# Reshaping a minibinder against an Umboniibacter acetyltransferase

Our target was a GNAT family acetyltransferase from Umboniibacter.

Target sequence: MRIYAAGLGDVPLIAPLFDSYRQFYQCQSDIAAATSYLYERLAADECHVFAAEHEGRIVGFTLLYASYCSLALMPIYILYDLYVDASARRLSVASKLMTAAEEFAKERGACRIQLETNHSNTTAIKLYETRGYELDTVYRAYIREFA

Starting minibinder: SSSFEGLSPWQRRRKQRQMAKEMQMLDLLPDMDDEDELRELFGSLNSADISQLIEIIERFNRMAPSKELEELLEIARSVQEEMRRTGGGSSRSN

Backbone model:
């Protein structure tokens, strides 16, 4: 199994899996839109995708969005999506993808990598804390939705 | 799906993301080939937390049944039962 940073040329191989990820969570299938989304974000250096390849197939991916810390004058990365195909369970794909994302963020000189998880999911909280993530106890996130 | 019925577009997206984060957690659990490590993790949870984990596994297994989720569920239920037997035993005589 190989973990690698996906480039623009890899989008045709990743987009079907990204579309499957969206469908699993009840989004309508639209491979063309998924393809365009990934191309535009990768071309603008707004996202970074790590893919897991096993036996000639992409079996998982993680997507990071780039952002910035103005006070540090440094990049930060948001680990936004992580998906593993059901056929690739028991291969530690998710853990390896997260490690690749964390190493990439450090290599890019980011001051941090961050993620969100369900407020009440203690199991998830324990897993992330074991990996060195700390809860943000200082700030609240407020959301204003535009319909 | 009944889980999305009556939700606004914003509430639907939030629920979809919550579900994605729950599945992400399941994918980060120790490998089922390392059952001892998995049992150690589950045994570190309190009663409410292991019940929550079991409910999450059950929901995903109903959505998309798989052998892997069934095995995970069996392990989690086995640990939960052990916790009830040892906890119940100690409170009885003290």
């Amino acid at each position: 199994m190989r973990i690698y940073a996906a480039g623009l040329g890899d989008v045709p191989l990743i987009a079907p899996l990204f579309d499957s990820y969206r469908q699993f969570y009840q989004c309508q299938s639209d491979i063309a839109a998924a393809t365009s989304y990934l191309y535009e974000r990768l071309a603008a250096d707004e996202c970074h995708v790590f893919a897991a390849e096993h036996e000639g197939r992409i079996v998982g991916f993680t997507l990071l969005y780039a952002s910035y810390c103005s006070l540090a004058l440094m990049p930060i990365y948001i680990l936004y999506d992580l998906y593993v195909d059901a056929s690739a369970r028991r291969l530690s794909v998710a853990s390896k993808l997260m490690t690749a994302a964390e190493e990439f963020a450090k290599e890019r000189g980011a001051c941090r990598i961050q993620l969100e998880t369900n407020h009440s999911n203690t199991t998830a909280i324990k897993l992330y804390e074991t990996r060195g993530y700390e809860l943000d106890t200082v700030y609240r996130a407020y959301i204003r939705e535009f319909a | 799906s009944s889980s999305f019925e009556g939700l606004s577009p914003w509430q639907r997206r939030r629920k979809q993301r919550q579900m994605a984060k729950e599945m992400q957690m399941l994918d980060l659990l120790p490998d089922m080939d390392d059952e001892d490590e998995l049992r150690e993790l589950f045994g570190s949870l309190n009663s409410a937390d292991i019940s929550q984990l079991i409910e999450i596994i059950e929901r995903f297994n109903r959505m998309a049944p798989s052998k892997e989720l069934e095995e995970l569920l069996e392990i989690a239920r086995s640990v939960q039962e052990e916790m009830r037997r040892t906890g119940g035993g100690s409170s009885r005589s003290n």

Every structure and binding outcome here was predicted by computer, and none was measured.

## R17K and I56V

We began at Arg17, in the binder's first helix, which lay against the target's Tyr80 and formed a salt bridge with its Glu116. Binder Ile56 only grazed target Asn121.

R17K and I56V probably left the binder holding far less tightly than the starting design, our current lead. No reliable binding geometry emerged. Lysine keeps the charge but lacks arginine's flat guanidinium group, which may have mattered beside a tyrosine, though we could not separate the replacements.

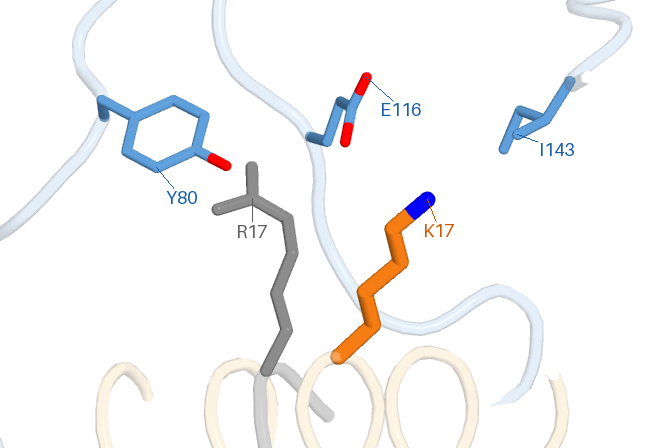
R17K, laid onto the earlier design's pose, is shown with the old side chain in gray, the new one in orange and target Tyr80, Glu116 and Ile143 in blue. Dashes in these pictures mark polar contacts in a single prediction; some don't hold up in repeat predictions, and the text doesn't count them.

## W10N, Q52T and I56T

Binder Trp10 rested on target Glu145, Gln52 hydrogen-bonded to target Ser120, and Ile56 skimmed target Asn121.

Predicted affinity fell steeply. Asn10 still reached Glu145, but the shorter Thr52 lost its hydrogen bonds and Thr56 made no lasting contact. Binder Gln16, Arg17 and Gln18 also lost contacts while others appeared, suggesting that the first helix had shifted.

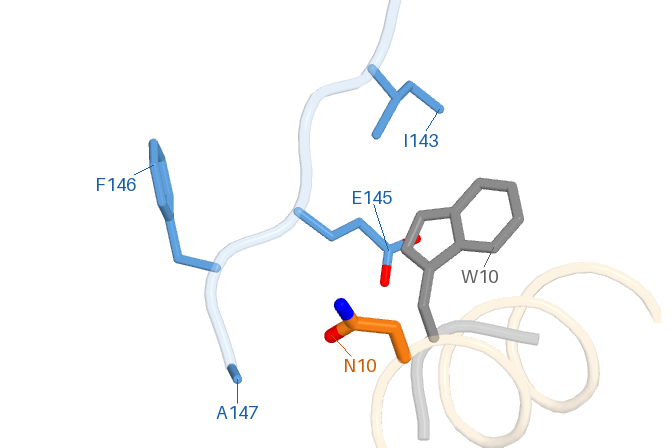
W10N is shown with target Ile143, Glu145, Phe146 and Ala147.

## F4L, Q18L and L53T

Binder Phe4 leaned on target Gln26, Gln18 touched target Asn118 and bonded to it through the backbone, and Leu53 brushed target Thr123.

With these replacements, the modelled association deteriorated badly. Both new leucines kept their neighbors, and Thr53 hydrogen-bonded to Thr123. Perhaps that could not repay the lost bond at position 18.

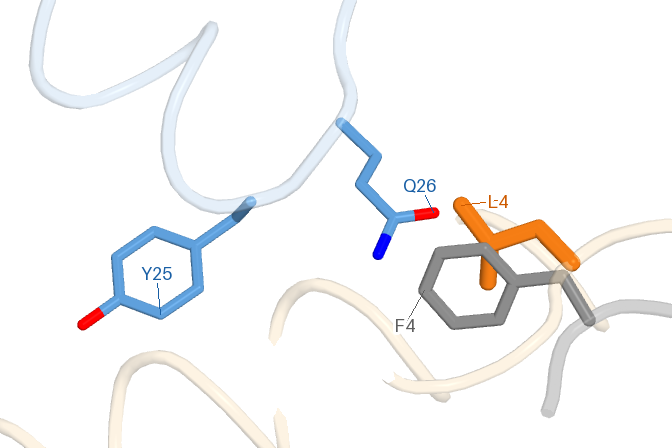
F4L is shown with target Tyr25 and Gln26.

## L28F, M32Y and E71D

Binder Leu28 nestled among the target's Ala94, Met98 and Tyr128. Met32 touched target Arg90, and Glu71 formed a salt bridge with it.

The predicted interaction suffered greatly, leaving no trustworthy arrangement to inspect. A rigid ring may have crowded the leucine's site, but the larger tyrosine or shorter aspartate could also have contributed.

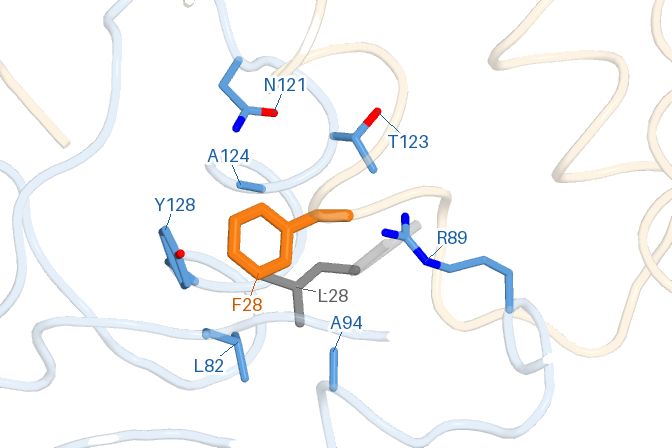
L28F is shown with target residues including Leu82, Ala94 and Tyr128.

## W10F, Q24M and K67E

Binder Trp10 lay on target Glu145, while Gln24 touched target Leu82 and hydrogen-bonded to its Tyr128. Binder Lys67 had no regular partner.

The computed complex was likely tighter, and this design became the current lead. Phe10 added target Ile143, and Met24 settled against Leu82, Met98 and Tyr128; Glu67 made no stable contact. A flexible, nonpolar methionine plausibly suited that greasy patch better than an amide, although we cannot credit it alone.

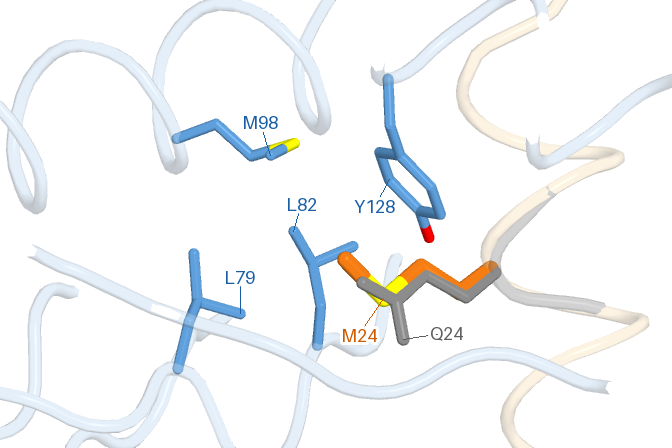
Q24M is shown with target Leu79, Leu82, Met98 and Tyr128.

## E22M, D49Y and L69V

Binder Asp49, in the third helix, hydrogen-bonded to target Thr122. Binder Glu22 lay at the fringe of target Asn118 and Asn121, and Leu69 at the fringe of target Arg89.

In this variant, the predicted interaction was severely weakened, and no convincing complex formed. Exchanging a compact hydrogen-bond acceptor for a bulky tyrosine was one possible cause.

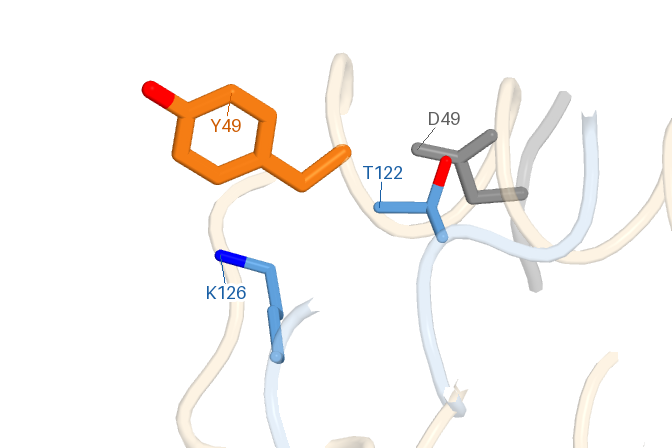
D49Y, laid onto the earlier design's pose, is shown with target Thr122 and Lys126.

## K21Q and R92S

Binder Lys21 hydrogen-bonded to the backbone of the target's Tyr80 and Glu116. Binder Arg92, near the chain's end, made no sustained contact.

This pair probably tightened binding in the model, and we carried both forward. Gln21 kept the Glu116 backbone bond and touched target Thr117, while Ser92 stayed free. Binder Met24 gained target Leu79, and Leu28 and Leu29 gained target Leu127, though some contacts elsewhere faded. A neutral amide can bond to backbone without burying a charge, which may have helped the helix settle.

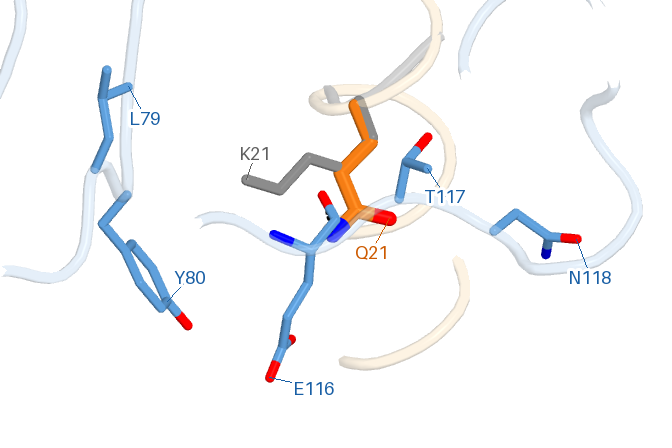
K21Q is shown with target Leu79, Tyr80, Glu116, Thr117 and Asn118.

## P30I, S47N and A64E

Binder Pro30 and Ser47 had no consistent partners, and Ala64 sat against target Phe24.

Predicted affinity rose, giving us a new current lead. Ile30 lay along target Arg89, and Glu64 formed a salt bridge with the same arginine; Asn47 remained unengaged. Arginine offers both a hydrocarbon stalk and a charged tip, so these partners seemed complementary. Removing proline may also have steadied the first helix.

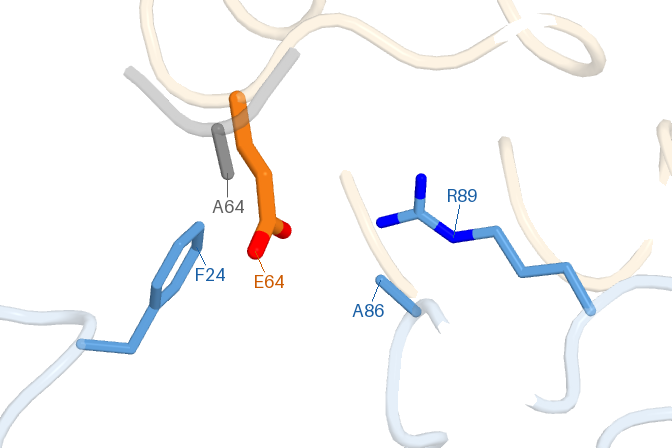
A64E is shown with target Phe24, Ala86 and Arg89.

## A20H, E22V and L53H

Binder Ala20 fitted against the target's Tyr21 and Tyr25. Binder Glu22 grazed target Asn121, and Leu53 rested on target Thr123.

With these replacements, the computed association worsened sharply. His20 added hydrogen bonds to target Tyr21 and the Tyr80 backbone, His53 bonded to Asn121, and Val22 lost touch. But binder Met24 lost target Leu79, Met98 and Tyr128. The larger residue at position 20 may have propped the helix away from that patch.

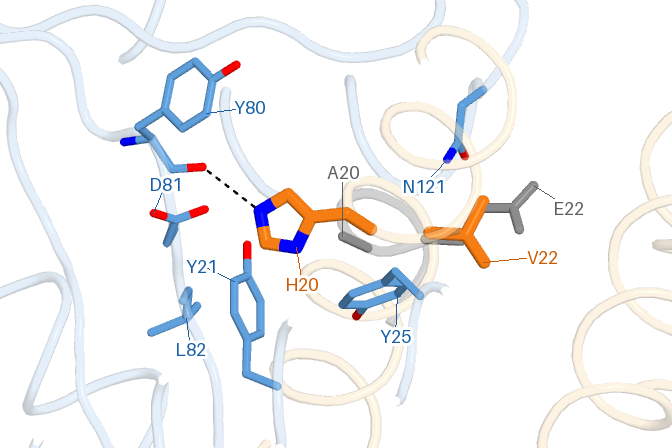
A20H and E22V are shown with target residues including Tyr21, Tyr25, Tyr80 and Asn121.

## R13P, M23Q and D31A

Binder Arg13 just reached target Glu145, and Met23 skimmed target Tyr25 and Arg89. By now, binder Asp31 hydrogen-bonded to the backbone of target Ala94 and Ser95.

The modelled interaction suffered heavily. Gln23 bonded to Tyr25, but Pro13 made no lasting contact, and Ala31 lost the aspartate's bonds while gaining a backbone bond to target Ser92. Aspartate suits the exposed backbone amides at the start of a target helix, so its removal may have hurt, as might proline within the binder's helix.

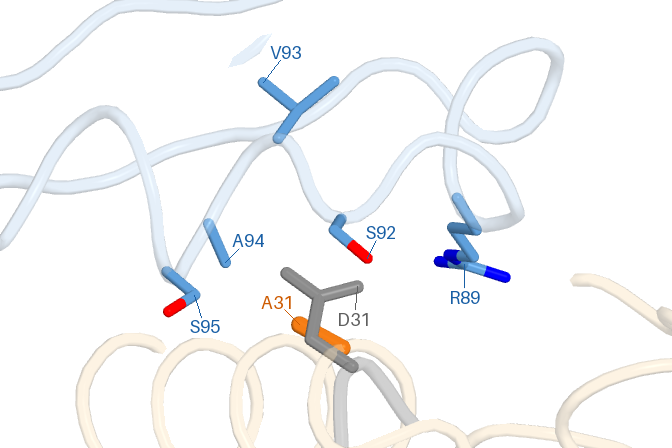
D31A is shown with target Arg89, Ser92, Val93, Ala94 and Ser95.

## L53F and E67Q

Binder Leu53 touched target Thr123, and Glu67 had acquired a salt bridge with target Arg90.

The predicted complex was about as tight as with the current lead, which we kept. Phe53 still covered Thr123, while Gln67 let go of the arginine. Apparently there was room for a ring, and that salt bridge was dispensable.

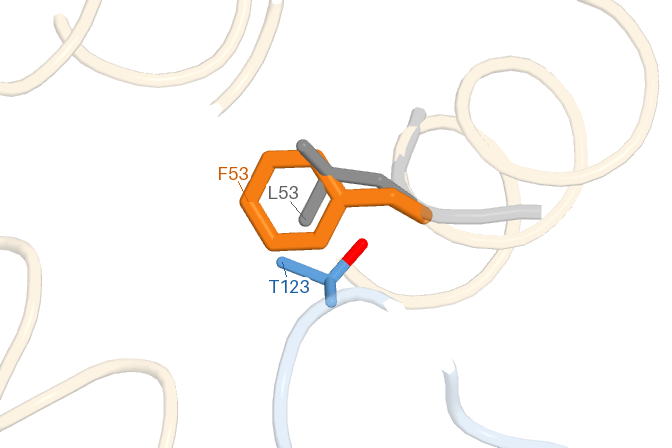
L53F is shown with target Thr123.

## R17L, M25Q and L69F

Binder Arg17 lay against target Tyr80 and bonded to its backbone. Binder Met25 covered target Thr123, Ala124 and Leu127, and Leu69 brushed target Arg89.

In this variant, the computed interaction was greatly weakened. Leu17 disengaged, Gln25 gained backbone hydrogen bonds but lost Leu127, and Phe69 leaned on Arg89. The new contacts probably could not replace the arginine's reach and the methionine's nonpolar surface.

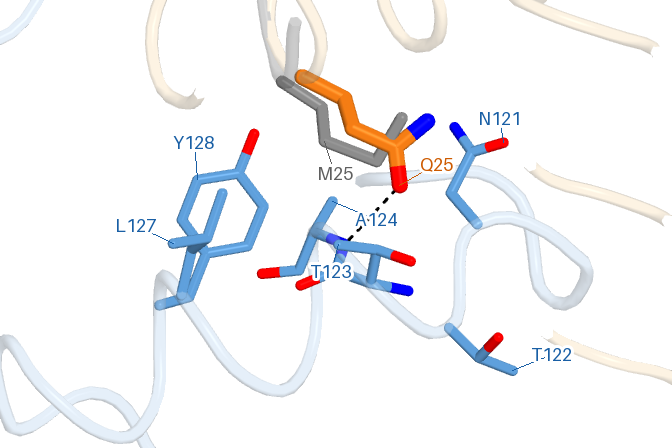
M25Q is shown with target residues including Thr123, Ala124 and Leu127.

## L41G, F60Y and E67Q

Binder Leu41, in the second helix, lay on target Lys126 and Leu127. Phe60 met target Phe24, and Glu67 paired with target Arg90.

These replacements probably loosened the modelled binding. Tyr60 kept Phe24 and Gln67 barely reached Arg90, while Gly41 lost contact and nearby binder Ser44 slipped off Lys126. Since E67Q had been tolerated before, suspicion fell on the helix-weakening glycine or the added hydroxyl.

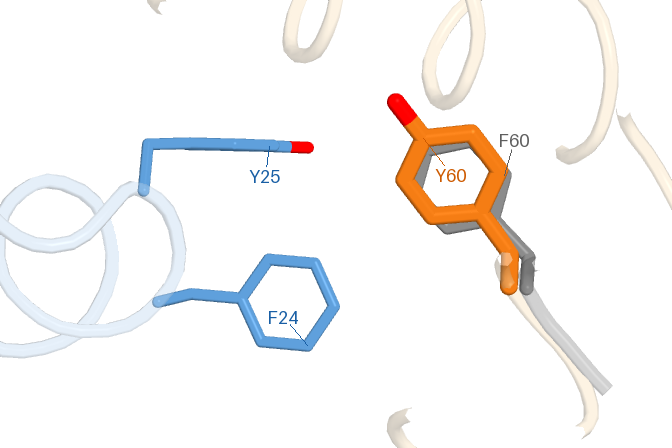
F60Y is shown with target Phe24 and Tyr25.

## Q16H, M25I and F60I

Binder Gln16 touched target Tyr25 and bonded to its backbone. Met25 spanned target Thr123, Ala124 and Leu127, and Phe60 lay against target Phe24.

The affinity forecast dropped steeply. His16 preserved the bond, but Ile60 lost Phe24. Ile25 traded Thr123 for target Tyr128, which binder Leu28 lost. Branching at position 25 may have disturbed its neighbor, compounding the loss of the aromatic pairing.

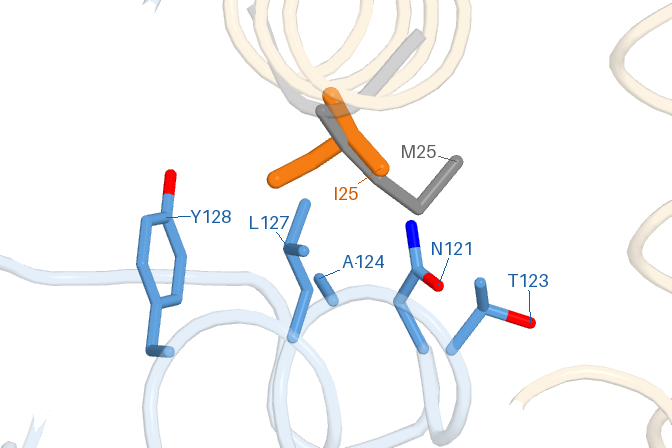
M25I is shown with target residues including Ala124, Leu127 and Tyr128.

## R13Y and E68P

Binder Arg13 grazed target Glu145. Glu68 touched the target's Arg89 and Arg90, forming a salt bridge with the latter.

With these replacements, the predicted association seemed to hold, and the current lead stayed. Tyr13 hydrogen-bonded to target Tyr80, and Pro68 touched both arginines without the bridge. Proline is often tolerated near the start of a helix, as here, though a gain and a loss might also have cancelled.

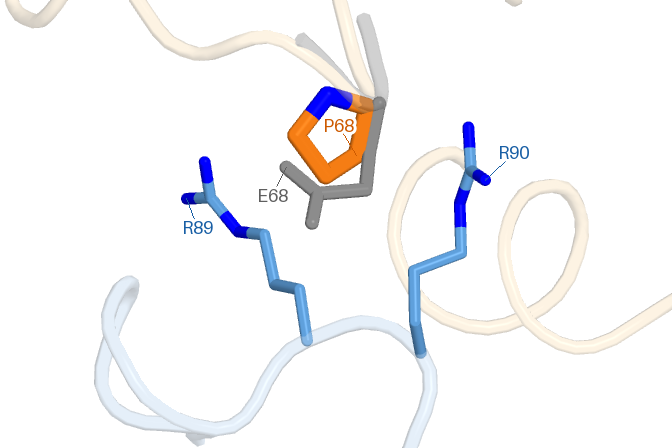
E68P is shown with target Arg89 and Arg90.

## Q21N, L53I and E67D

Binder Gln21 bonded to the backbone of target Glu116, Leu53 sat on target Thr123, and Glu67 paired with target Arg90.

The modelled interaction was essentially unaffected, so we retained the current lead. Ile53 kept its contact, but the shorter Asn21 and Asp67 lost their bonds. If position 21 contributed to the earlier gain, shedding lysine may have mattered more than glutamine's hydrogen bond.

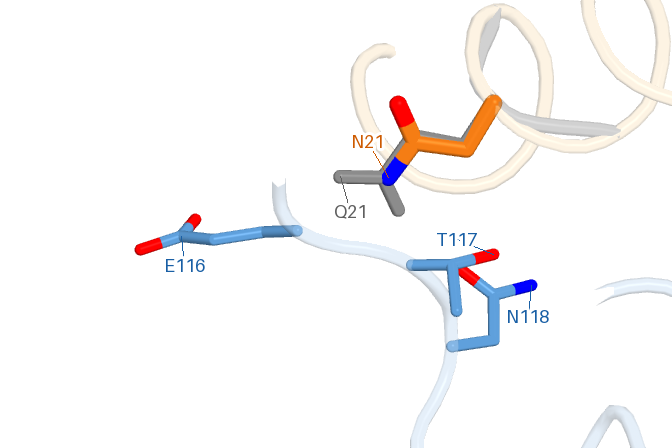
Q21N is shown with target Glu116, Thr117 and Asn118.

## R17H, L28A and F60L

Binder Arg17 bonded to the backbone of target Tyr80, and Phe60 met target Phe24. Leu28 filled the space among target Ala94, Met98, Leu127 and Tyr128.

The predicted complex was likely looser than with the current lead. His17 touched Tyr80 without the bond, Ala28 reached only Leu127, and Leu60 lost Phe24. Each smaller side chain gave something up, so the cost may have been shared.

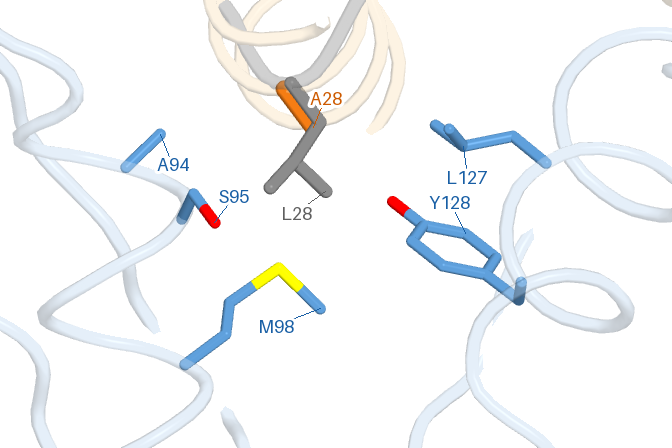
L28A is shown with target Ala94, Ser95, Met98, Leu127 and Tyr128.

## S44T, Q52N and E67K

Binder Ser44 touched target Lys126, Gln52 now only skirted target Ser120, Asn121 and Thr122, and Glu67 paired with target Arg90.

In this variant, the computed interaction was preserved, and nothing was carried forward. Thr44 kept Lys126, Asn52 remained marginal, and Lys67 barely reached Arg90. Even reversing the charge was tolerated, suggesting that position 67 contributed little.

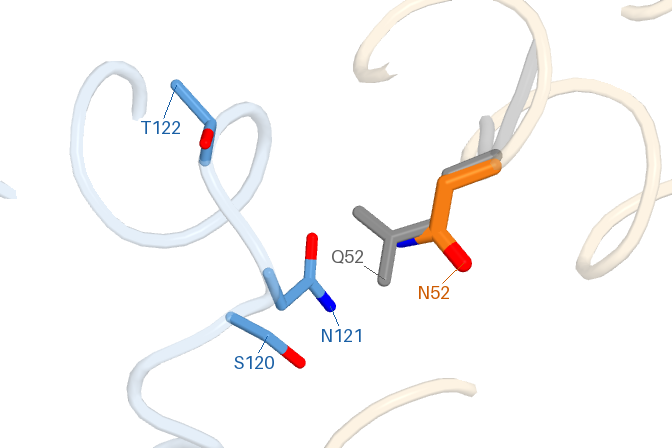
Q52N is shown with target Ser120, Asn121 and Thr122.

## What this target wants from a binder

The best design combined W10F, K21Q, Q24M, P30I, S47N, A64E, K67E and R92S. It was predicted to bind far better than the start, with a confidently modelled interface.

Final sequence: SSSFEGLSPFQRRRKQRQMAQEMMMLDLLIDMDDEDELRELFGSLNNADISQLIEIIERFNRMEPSEELEELLEIARSVQEEMRRTGGGSSSSN

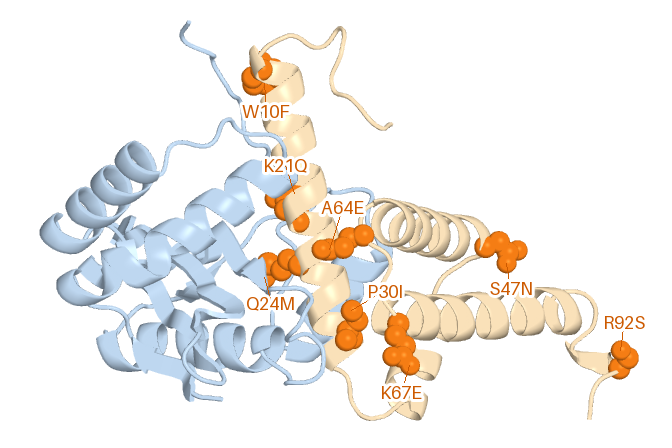
The whole final complex is shown with the target in pale blue, the binder in pale orange and the side chains that differ from the start as orange spheres.

Because replacements came in groups, our lessons are inferences. The predictions favor a first helix that lays nonpolar Met24, Met25 and Leu28 across the target patch formed by Leu79, Leu82, Met98, Leu127 and Tyr128. Along that helix, they favor Phe10 by target Ile143, a long Arg17 by target Tyr80, a small Ala20, a neutral amide at position 21, and Asp31 against the backbone of target Ala94 and Ser95.

Around this core, the favored binder places Ile30 and an acidic Glu64 on target Arg89, Leu41 on target Leu127, Asp49 on target Thr122 and Phe60 on target Phe24. Position 53 accepted several nonpolar side chains, and the salt bridges from positions 67 and 68 appeared optional.

The predictions argue against enlarging position 20, resizing Leu28, putting polar or branched residues at position 25, shortening Arg17, or placing proline or glycine well inside a helix. Above all, they disfavor gaining hydrogen bonds at the expense of the nonpolar core.